The target is the co-chaperone DjlA N-terminal domain-containing protein from the FCB group.

Target sequence: MNRDEGTRKQASPVELAALLADAVCVPGIGEKEAVGQLAAALQVQEEAISEELLYLRAFAIDFAVLMSLGDSPEKDQILSRYYEHWERIDGEAEGTLAILEQRLRDYAAIVGDVEPGHGGLARQLGIALAARCGVDAGPEAGELMIFGARLFAALFDEVSGLLTEVEIVLLEEQ

Starting binder sequence: MSELFKQLWDILRRRFGRGDRESKDYQSAKNLLIFLELRVENGSANLADLVEEVRRRSDVLEDTKEELIKVIKSQ

Modelled complex:
């Protein structure tokens, strides 16, 4: 459906992919403080929680692009460029990209297992986050689960909102 | 709102038999419903938003979209 307003900002898949890739590495508002409190309460390393949150953000962005744009040239071009940026996320630690890819498969499997019409996907992803941090019981585990669920939901809404607000100008290669 | 999405998913089950559930048409419609459900669960979409998003989707069959919109508007 074409929009006759004509006032939306234009963005290329290159620009969008770069913006989205940067968002993977940037903690959400208040995240560092919350991670410190959770790590102390759970007796888990802050770095372990932060690493798993990075993977969850990477998945949330991937998922939001796919779900917002469906099967489209826009989705294909954005995600292709977004994945290219993941090599920069691999960092100095050997094997980080392989772990990221495995986490994305694990989270995607959770999406595939969700009962239609029952909701609760963000909650299930938060439970999976906590399990990856080595935490699956107790009230502080519940707080980590809720934190992950809210991070996923917020990032999903932010990305889907962005993709609605811009006119995506496809790359003309060929 | 839970009842709305059960009705929307029933539309997909009725329109796409088991053999069709690997098809692109089914996957596109499924992705749309997952997207809509998350928007509602997150508190970021009302019923008018859902209708607009369904109309926006170019990869979902028009007959499917019309049926989804009819149910959403009946709320």
């Amino acid at each position: 459906m074409n929009r006759d307003e004509g006032t939306r900002k234009q963005a290329s898949p290159v620009e969008l992919a770069a913006l989205l890739a940067d968002a993977v590495c940037v903690p959400g508002i208040g995240e560092k403080e919350a991670v410190g409190q959770l790590a102390a309460a759970l007796q888990v390393q802050e770095e372990a929680i932060s690493e798993e949150l990075l993977y969850l953000r990477a998945f949330a962005i991937d998922f939001a692009v796919l779900m917002s744009l469906g099967d489209s040239p826009e989705k294909d071009q954005i995600l292709s460029r977004y994945y290219e940026h993941w090599e920069r996320i691999d960092g100095e630690a050997e094997g980080t990209l392989a772990i990221l890819e495995q986490r994305l498969r694990d989270y995607a499997a959770i999406v595939g297992d969700v009962e239609p019409g029952h909701g609760g996907l963000a909650r299930q992803l938060g439970i999976a986050l906590a399990a990856r941090c080595g935490v699956d019981a107790g009230p502080e585990a519940g707080e980590l689960m809720i934190f992950g669920a809210r991070l996923f939901a917020a990032l999903f809404d932010e990305v889907s909102g962005l993709l609605t607000e811009v006119e995506i100008v496809l790359l003309e290669e060929q | 709102m839970s009842e709305l999405f059960k009705q929307l998913w029933d539309i997909l089950r009725r329109r796409f038999g088991r053999g069709d559930r690997e098809s692109k048409d089914y996957q596109s419609a499924k992705n749309l419903l997952i997207f809509l459900e998350l928007r509602v669960e997150n508190g970021s979409a009302n019923l008018a938003d859902l209708v607009e998003e369904v109309r926006r989707r170019s990869d979902v069959l028009e007959d499917t979209k019309e049926e989804l919109i009819k149910v959403i508007k009946s709320q």

All structures and binding changes here are computational predictions, and none has been checked by measurement.

## Mutant 1

The binder gets glutamine in place of Lys24 and tyrosine in place of Arg39, both on helix 2. Lys24 grazes the target's Asp71, and Arg39 its Phe156 and Asp157. This mutant is computed to bind far less favorably than the starting design, which remains the best design so far. No reliable complex emerges. Removing two positive charges near target aspartates may matter, but the mutations cannot be separated.

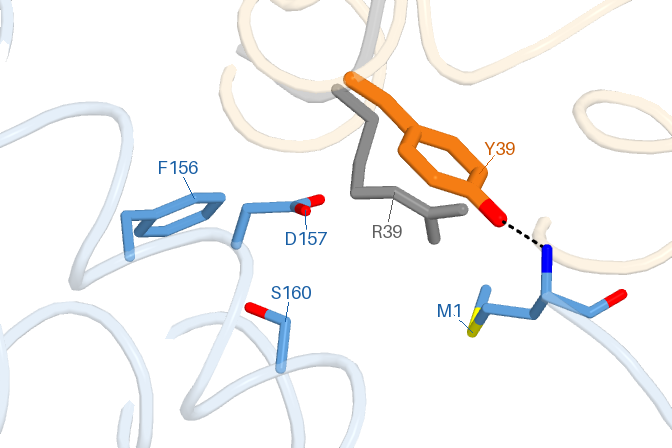
Tyrosine in place of Arg39 near the target's Phe156 and Asp157, with the old side chain gray, the new one orange and target residues blue. Dashes in these pictures mark polar contacts in a single prediction; the text counts only contacts that most of the models share.

## Mutant 2

Alanine in place of Leu38 accompanies tyrosine in place of Arg39. Leu38, on helix 2, rests against the target's Phe152 and Phe156. The variant is predicted to bind much less strongly than the best design so far and is dropped. Its placement is again uncertain. Alanine would leave a hydrophobic gap, though Tyr39, common to both mutants, could also be responsible.

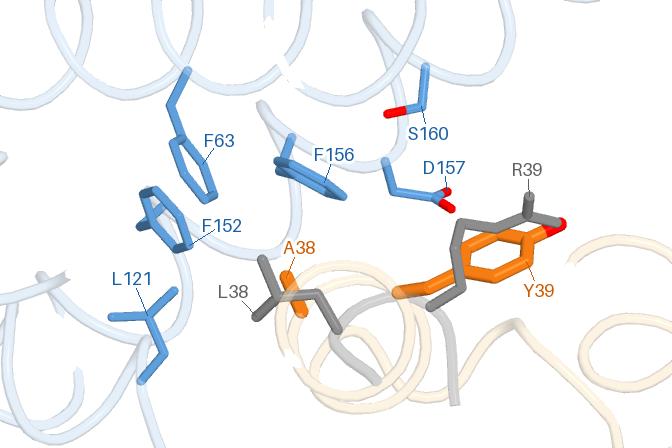
Alanine in place of Leu38 and tyrosine in place of Arg39, with the target's Phe152, Phe156 and Asp157.

## Mutant 3

This mutant has leucine in place of Asn31 and methionine in place of Arg57. Asn31, on helix 2, lies against the target's Met67, and Arg57, in a loop, hydrogen-bonds to that methionine's backbone. The pair sharply lowers predicted affinity and is not kept. There is no dependable model to inspect, but a methionine side chain cannot replace arginine's hydrogen bond, which may contribute.

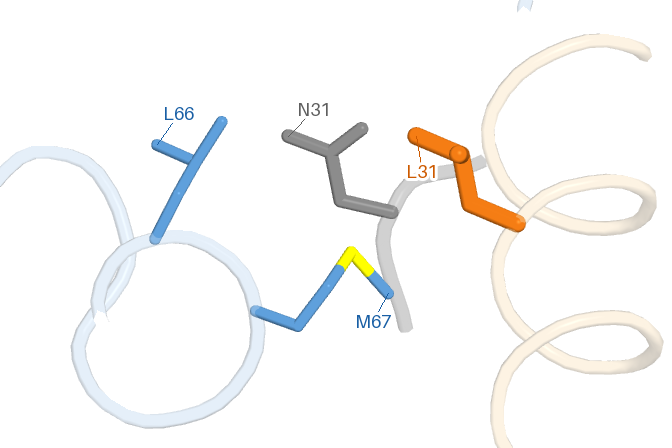
Leucine in place of Asn31, with the target's Leu66 and Met67.

## Mutant 4

The mutations are glutamate in place of Gln7, on helix 1 with no lasting target contact, and valine in place of Ile34, on helix 2 against the target's Met67. Predicted affinity is down, so the starting design stays. Glu7 makes no steady contact either, while Val34 keeps Met67 and adds the target's Phe63. The contacts do not explain the decline.

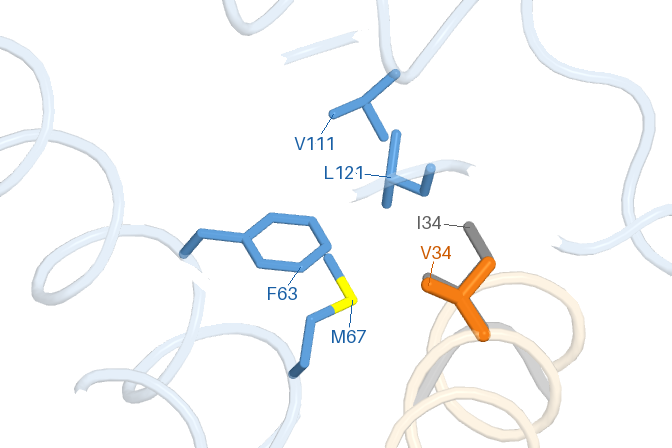
Valine in place of Ile34, with the target's Phe63 and Met67.

## Mutant 5

Here helix 2 carries aspartate in place of Glu37 and tyrosine in place of Leu38, the residue against the target's Phe152 and Phe156. Glu37 lies on the target's Gly117 and hydrogen-bonds to its Gly119 backbone. The prediction is greatly reduced binding, and both are discarded.

Asp37 touches the target's Pro116 and bonds to its Gly117 backbone instead. Tyr38 adds the target's Ala153, while the binder's Ser44 loses its hydrogen bond to the target's Asp157. A shorter acid beside a bulkier ring may shift the helix.

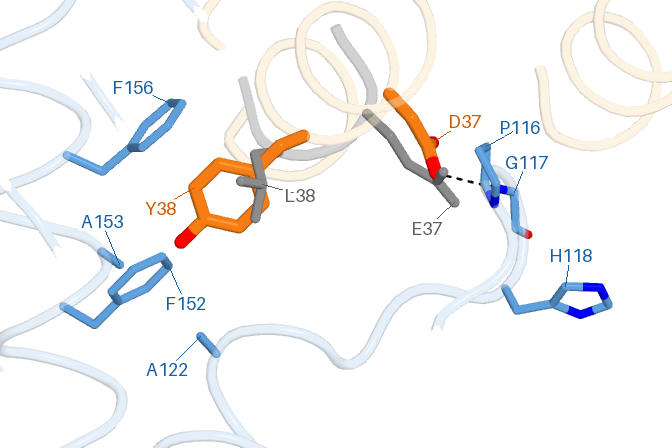
Aspartate in place of Glu37 and tyrosine in place of Leu38, with the target's Pro116, Gly117, Phe152 and Phe156.

## Mutant 6

Helix 3 gets valine in place of Glu53, which has no steady target contact, and glutamine in place of Arg56, which brushes the target's Ser68 and Thr164. This mutant is computed to bind comparably to the best design so far and does not replace it. Neither new residue holds a contact, suggesting that both positions are peripheral.

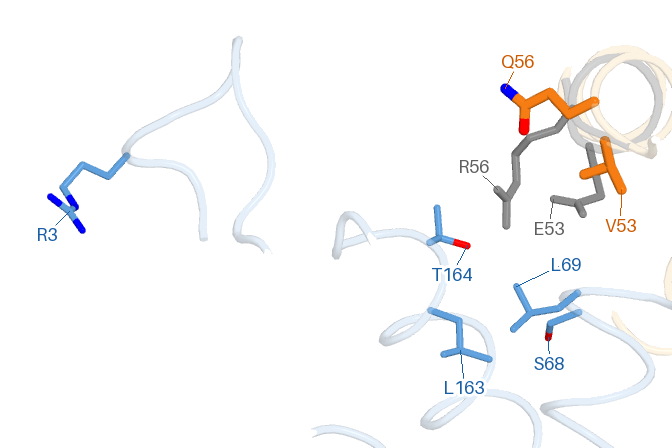
Valine in place of Glu53 and glutamine in place of Arg56, with the target's Ser68 and Thr164.

## Mutant 7

This mutant combines leucine in place of Phe35 with threonine in place of Glu37. On helix 2, Phe35 covers the target's Met67, Ser68 and Phe156, while Glu37 bonds to its Gly119 backbone. The variant is predicted to bind less strongly than the best design so far and is set aside. Leu35 loses Ser68, and Thr37 only skims the target's Pro116. Both side chains may be too small to span the original contacts.

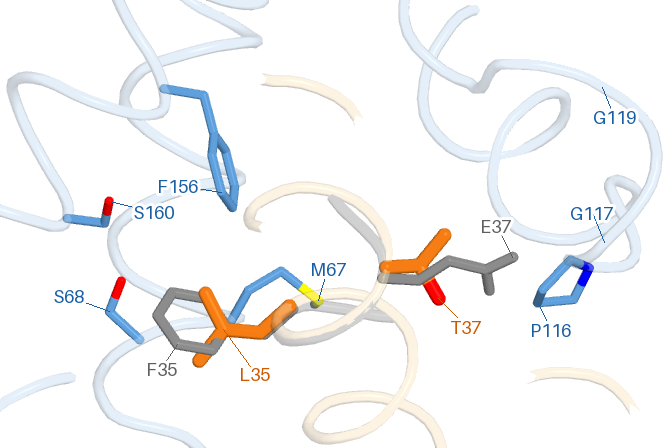
Leucine in place of Phe35 and threonine in place of Glu37, with the target's Met67, Ser68, Pro116 and Phe156.

## Mutant 8

The binder takes glutamate in place of Lys24, near the target's Asp71, and threonine in place of Asp59. From a loop, Asp59 contacts the target's Gly70 and Asp71 and hydrogen-bonds to the latter's backbone. Together the mutations lower predicted affinity substantially and are not kept. Glu24 puts a negative charge beside Asp71, and Thr59 holds no contact. Repulsion and a lost anchor plausibly both contribute.

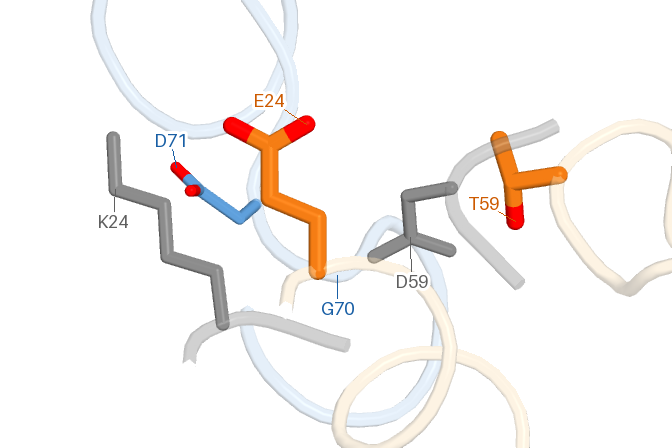
Glutamate in place of Lys24 and threonine in place of Asp59, with the target's Gly70 and Asp71.

## Mutant 9

Tyrosine in place of Glu37, the partner of the target's Gly117 and Gly119, comes with glutamine in place of the peripheral Arg56. Predicted affinity is essentially flat, so the best design so far stands.

Tyr37 lies on both glycines and keeps the Gly119 backbone hydrogen bond, while Gln56 again has no steady contact. The binder's Trp9 and Arg13 pick up the target's Glu115, and the binder's Glu41 stops resting on Gly119. Position 37 may depend on reach and hydrogen bonding more than charge.

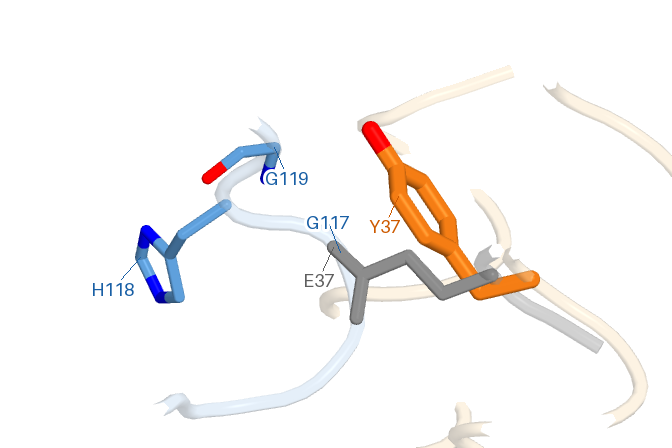
Tyrosine in place of Glu37, with the target's Gly117, His118 and Gly119.

## Mutant 10

This mutant has histidine in place of Glu37 and serine in place of Glu41. These helix 2 glutamates hydrogen-bond to the backbone of the target's Gly119 and Gly120, respectively. The prediction is reduced binding, and neither mutation is retained. His37 keeps only the target's Gly117, Ser41 holds no contact, and the binder's Leu38 leaves the target's Phe152. Losing both bonds probably loosens the grip on this loop.

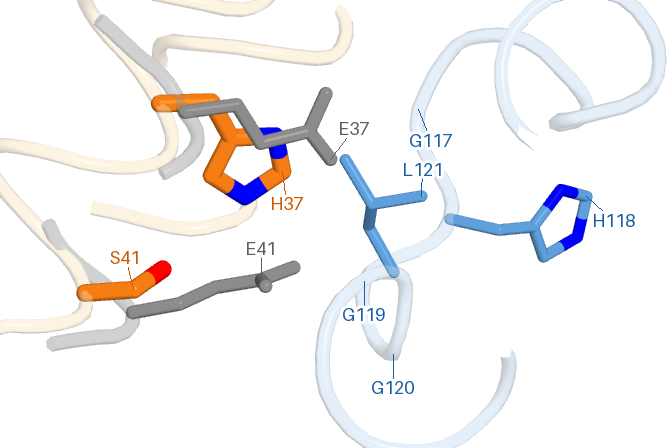
Histidine in place of Glu37 and serine in place of Glu41, with the target's Gly117, Gly119 and Gly120.

## Mutant 11

Valine in place of Ile34, against the target's Met67, is paired with lysine in place of Glu37, on its glycine-rich loop. This mutant is computed to bind less favorably than the best design so far and is dropped. Val34 keeps Met67, but Lys37 hardly reaches the target's Pro116 and Gly117. The binder's Glu41 also loses the loop, and its Leu38 loses the target's Phe152. Lysine cannot accept a backbone hydrogen bond, a possible cause, though valine may share responsibility.

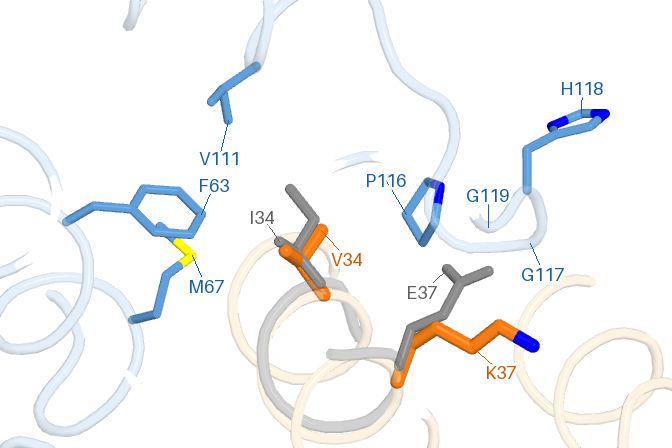
Valine in place of Ile34 and lysine in place of Glu37, with the target's Met67, Pro116 and Gly117.

## Mutant 12

The mutations are valine in place of Leu38, against the target's Phe152 and Phe156, and leucine in place of Ser44, a loop residue hydrogen-bonded to its Asp157. The variant is expected to bind far less strongly and is not kept. Val38 reaches only Phe156, and Leu44 touches Asp157 without bonding. Thinner hydrophobic packing and a nonpolar group against a carboxylate are both plausible costs.

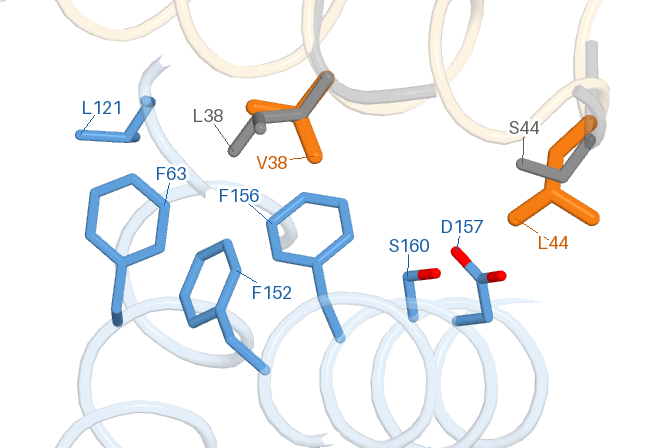
Valine in place of Leu38 and leucine in place of Ser44, with the target's Phe152, Phe156 and Asp157.

## Mutant 13

Helix 1 gets phenylalanine in place of Trp9, which rests on the target's Pro116, and alanine in place of Ile11, which has no steady target contact. The pair raises predicted affinity, and this mutant becomes the best design so far.

Phe9 contacts the target's Glu115 as well as Pro116, while Ala11 stays off the interface. The binder's Lys30 and Leu33 gain Pro116 and its Lys6 gains the target's Gly117, although its Ile34 leaves the target's Met67. Smaller side chains may let the binder settle against this loop, but neither mutation is tested alone.

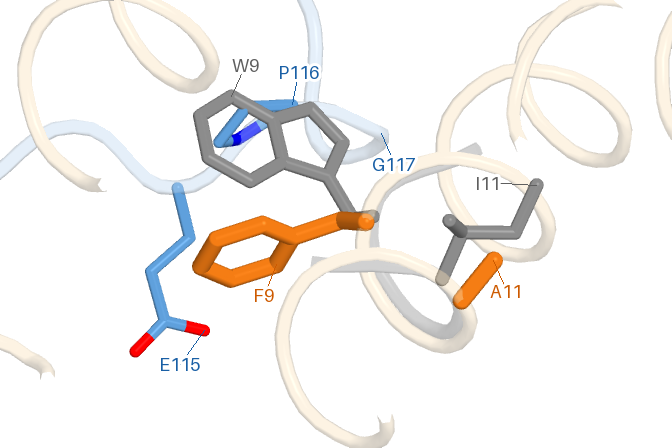
Phenylalanine in place of Trp9 and alanine in place of Ile11, with the target's Glu115, Pro116 and Gly117.

## Mutant 14

This mutant has tyrosine in place of Phe9, on the target's Glu115 and Pro116, and lysine in place of Asp59, on its Gly70 and Asp71. Predicted affinity is down, so mutant 13 remains the best design so far. Tyr9 keeps both contacts. Lys59 retains the Asp71 backbone hydrogen bond but no longer nestles against either residue, making it the likelier, though unproven, cause.

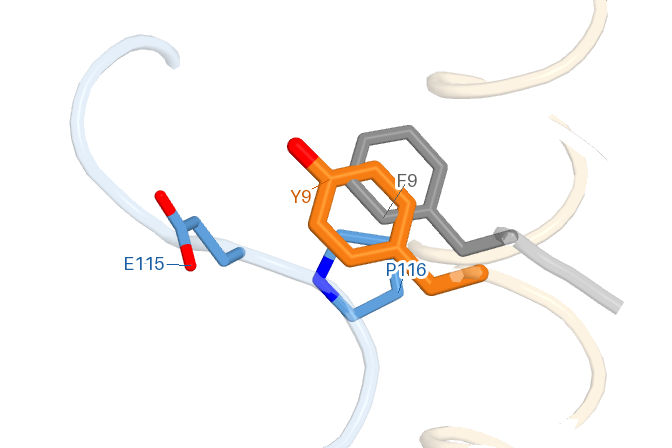
Tyrosine in place of Phe9, with the target's Glu115 and Pro116.

## Mutant 15

Helix 2 takes arginine in place of Lys30 and tyrosine in place of Phe35. Lys30 hydrogen-bonds to the target's Val114 backbone and touches its Pro116, while Phe35 now covers its Met67, Ser68, Phe156 and Ser160. The prediction is enhanced binding, making this the best design so far.

Arg30 bonds to the backbone of the target's Val111, Gly112 and Val114, and Tyr35 keeps the old contacts except Ser160. The binder's Arg39 settles on Phe156, while its Lys24 loses a salt bridge to the target's Asp71. Arginine's branched tip can engage several backbone carbonyls at once, a likely benefit, though tyrosine may also help.

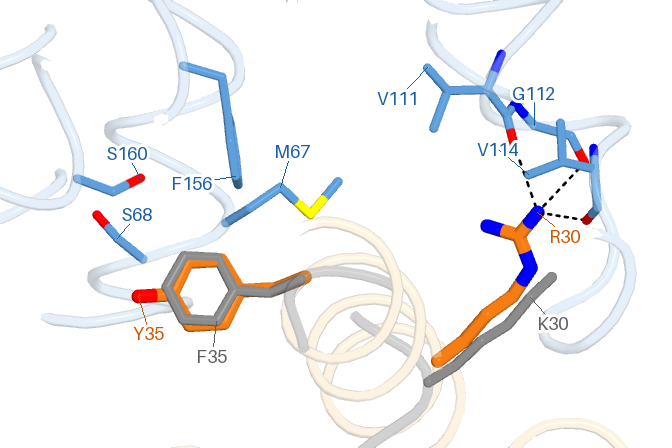
Arginine in place of Lys30 and tyrosine in place of Phe35, with the target's Met67, Val111, Gly112, Val114 and Phe156.

## Mutant 16

The mutations are arginine in place of Lys6, on helix 1 against the target's Gly117, and glycine in place of Ser58, a loop residue without steady target contact. The variant is predicted to bind about as strongly as mutant 15, which stays. Arg6 keeps Gly117 and Gly58 adds nothing, consistent with little change. The binder's Lys24 regains its salt bridge to the target's Asp71 without evident benefit.

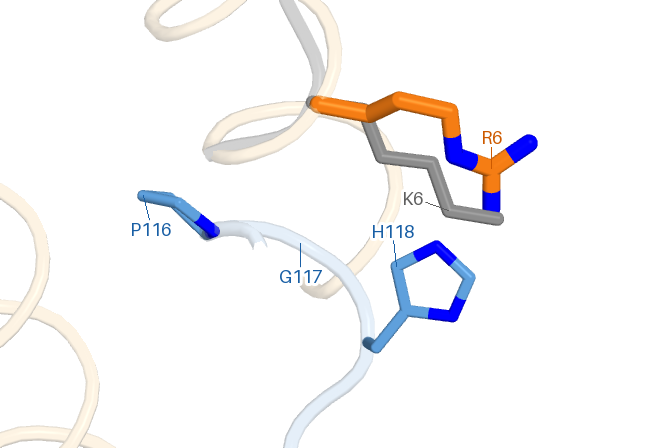
Arginine in place of Lys6, with the target's Pro116, Gly117 and His118.

## Mutant 17

Helix 2 gets glutamate in place of Leu33 and isoleucine in place of Glu37. Both old residues touch the target's Pro116, and Glu37 also bonds to its Gly117 and Gly119 backbone. The computed affinity is much lower, and the mutant is discarded. Neither new residue holds a contact, and the binder's Arg30 loses its bond to the target's Val111. The pair probably reverses what this loop needs, putting charge by the proline and a hydrocarbon by the polar backbone.

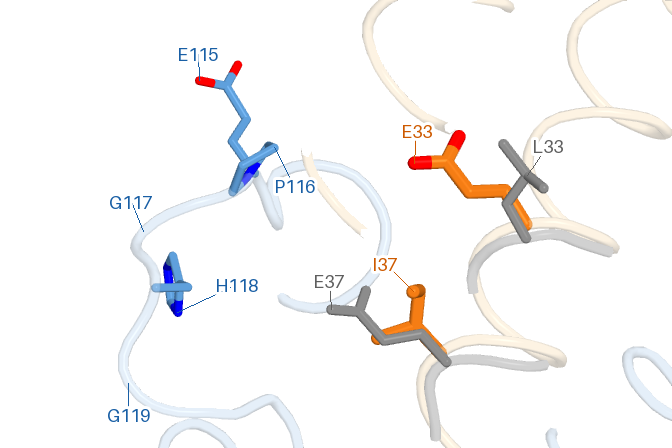
Glutamate in place of Leu33 and isoleucine in place of Glu37, with the target's Pro116, Gly117 and Gly119.

## Final design and target preferences

The overall best is mutant 15, carrying Phe9, Ala11, Arg30 and Tyr35. It is predicted to bind far better than the starting design, with a confidently modelled interface.

Final binder sequence: MSELFKQLFDALRRRFGRGDRESKDYQSARNLLIYLELRVENGSANLADLVEEVRRRSDVLEDTKEELIKVIKSQ

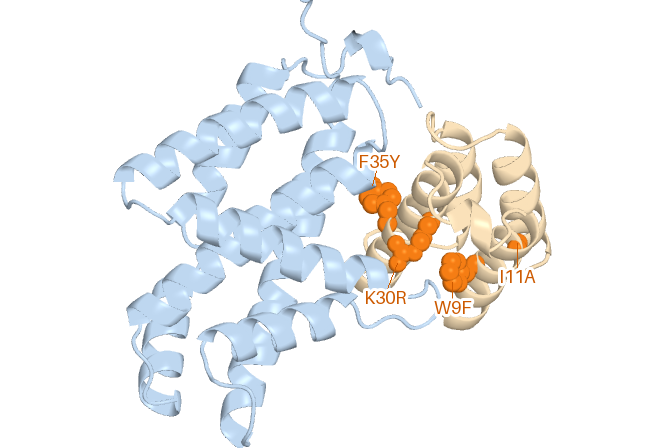
The final complex, with the target pale blue, the binder pale orange and side chains that differ from the start as orange spheres.

Since mutations come in pairs, individual preferences are inferences. Helix 2 carries most of the interface. The predictions favor an aromatic residue at binder position 35, over the target's Met67, Ser68 and Phe156, and leucine at 38, against its Phe63, Phe152 and Phe156. Along the target's stretch from Val111 to Gly120, they favor the binder's Phe9 and Leu33 on the proline, with long side chains bonding to the backbone: arginine at 30, glutamate or tyrosine at 37, and glutamate at 41.

At the edges, the predictions favor keeping the binder's polar Asn42 and Ser44 on the target's Asp157, Arg57 on its Met67 backbone, and Asp59 on its Gly70 and Asp71. Binder positions 6, 53, 56 and 58 appear tolerant. The predictions argue against resizing Leu38, shortening Ile34, placing tyrosine at 39, giving up backbone hydrogen bonds at 37 or 41, and adding an acid at 24 or 33.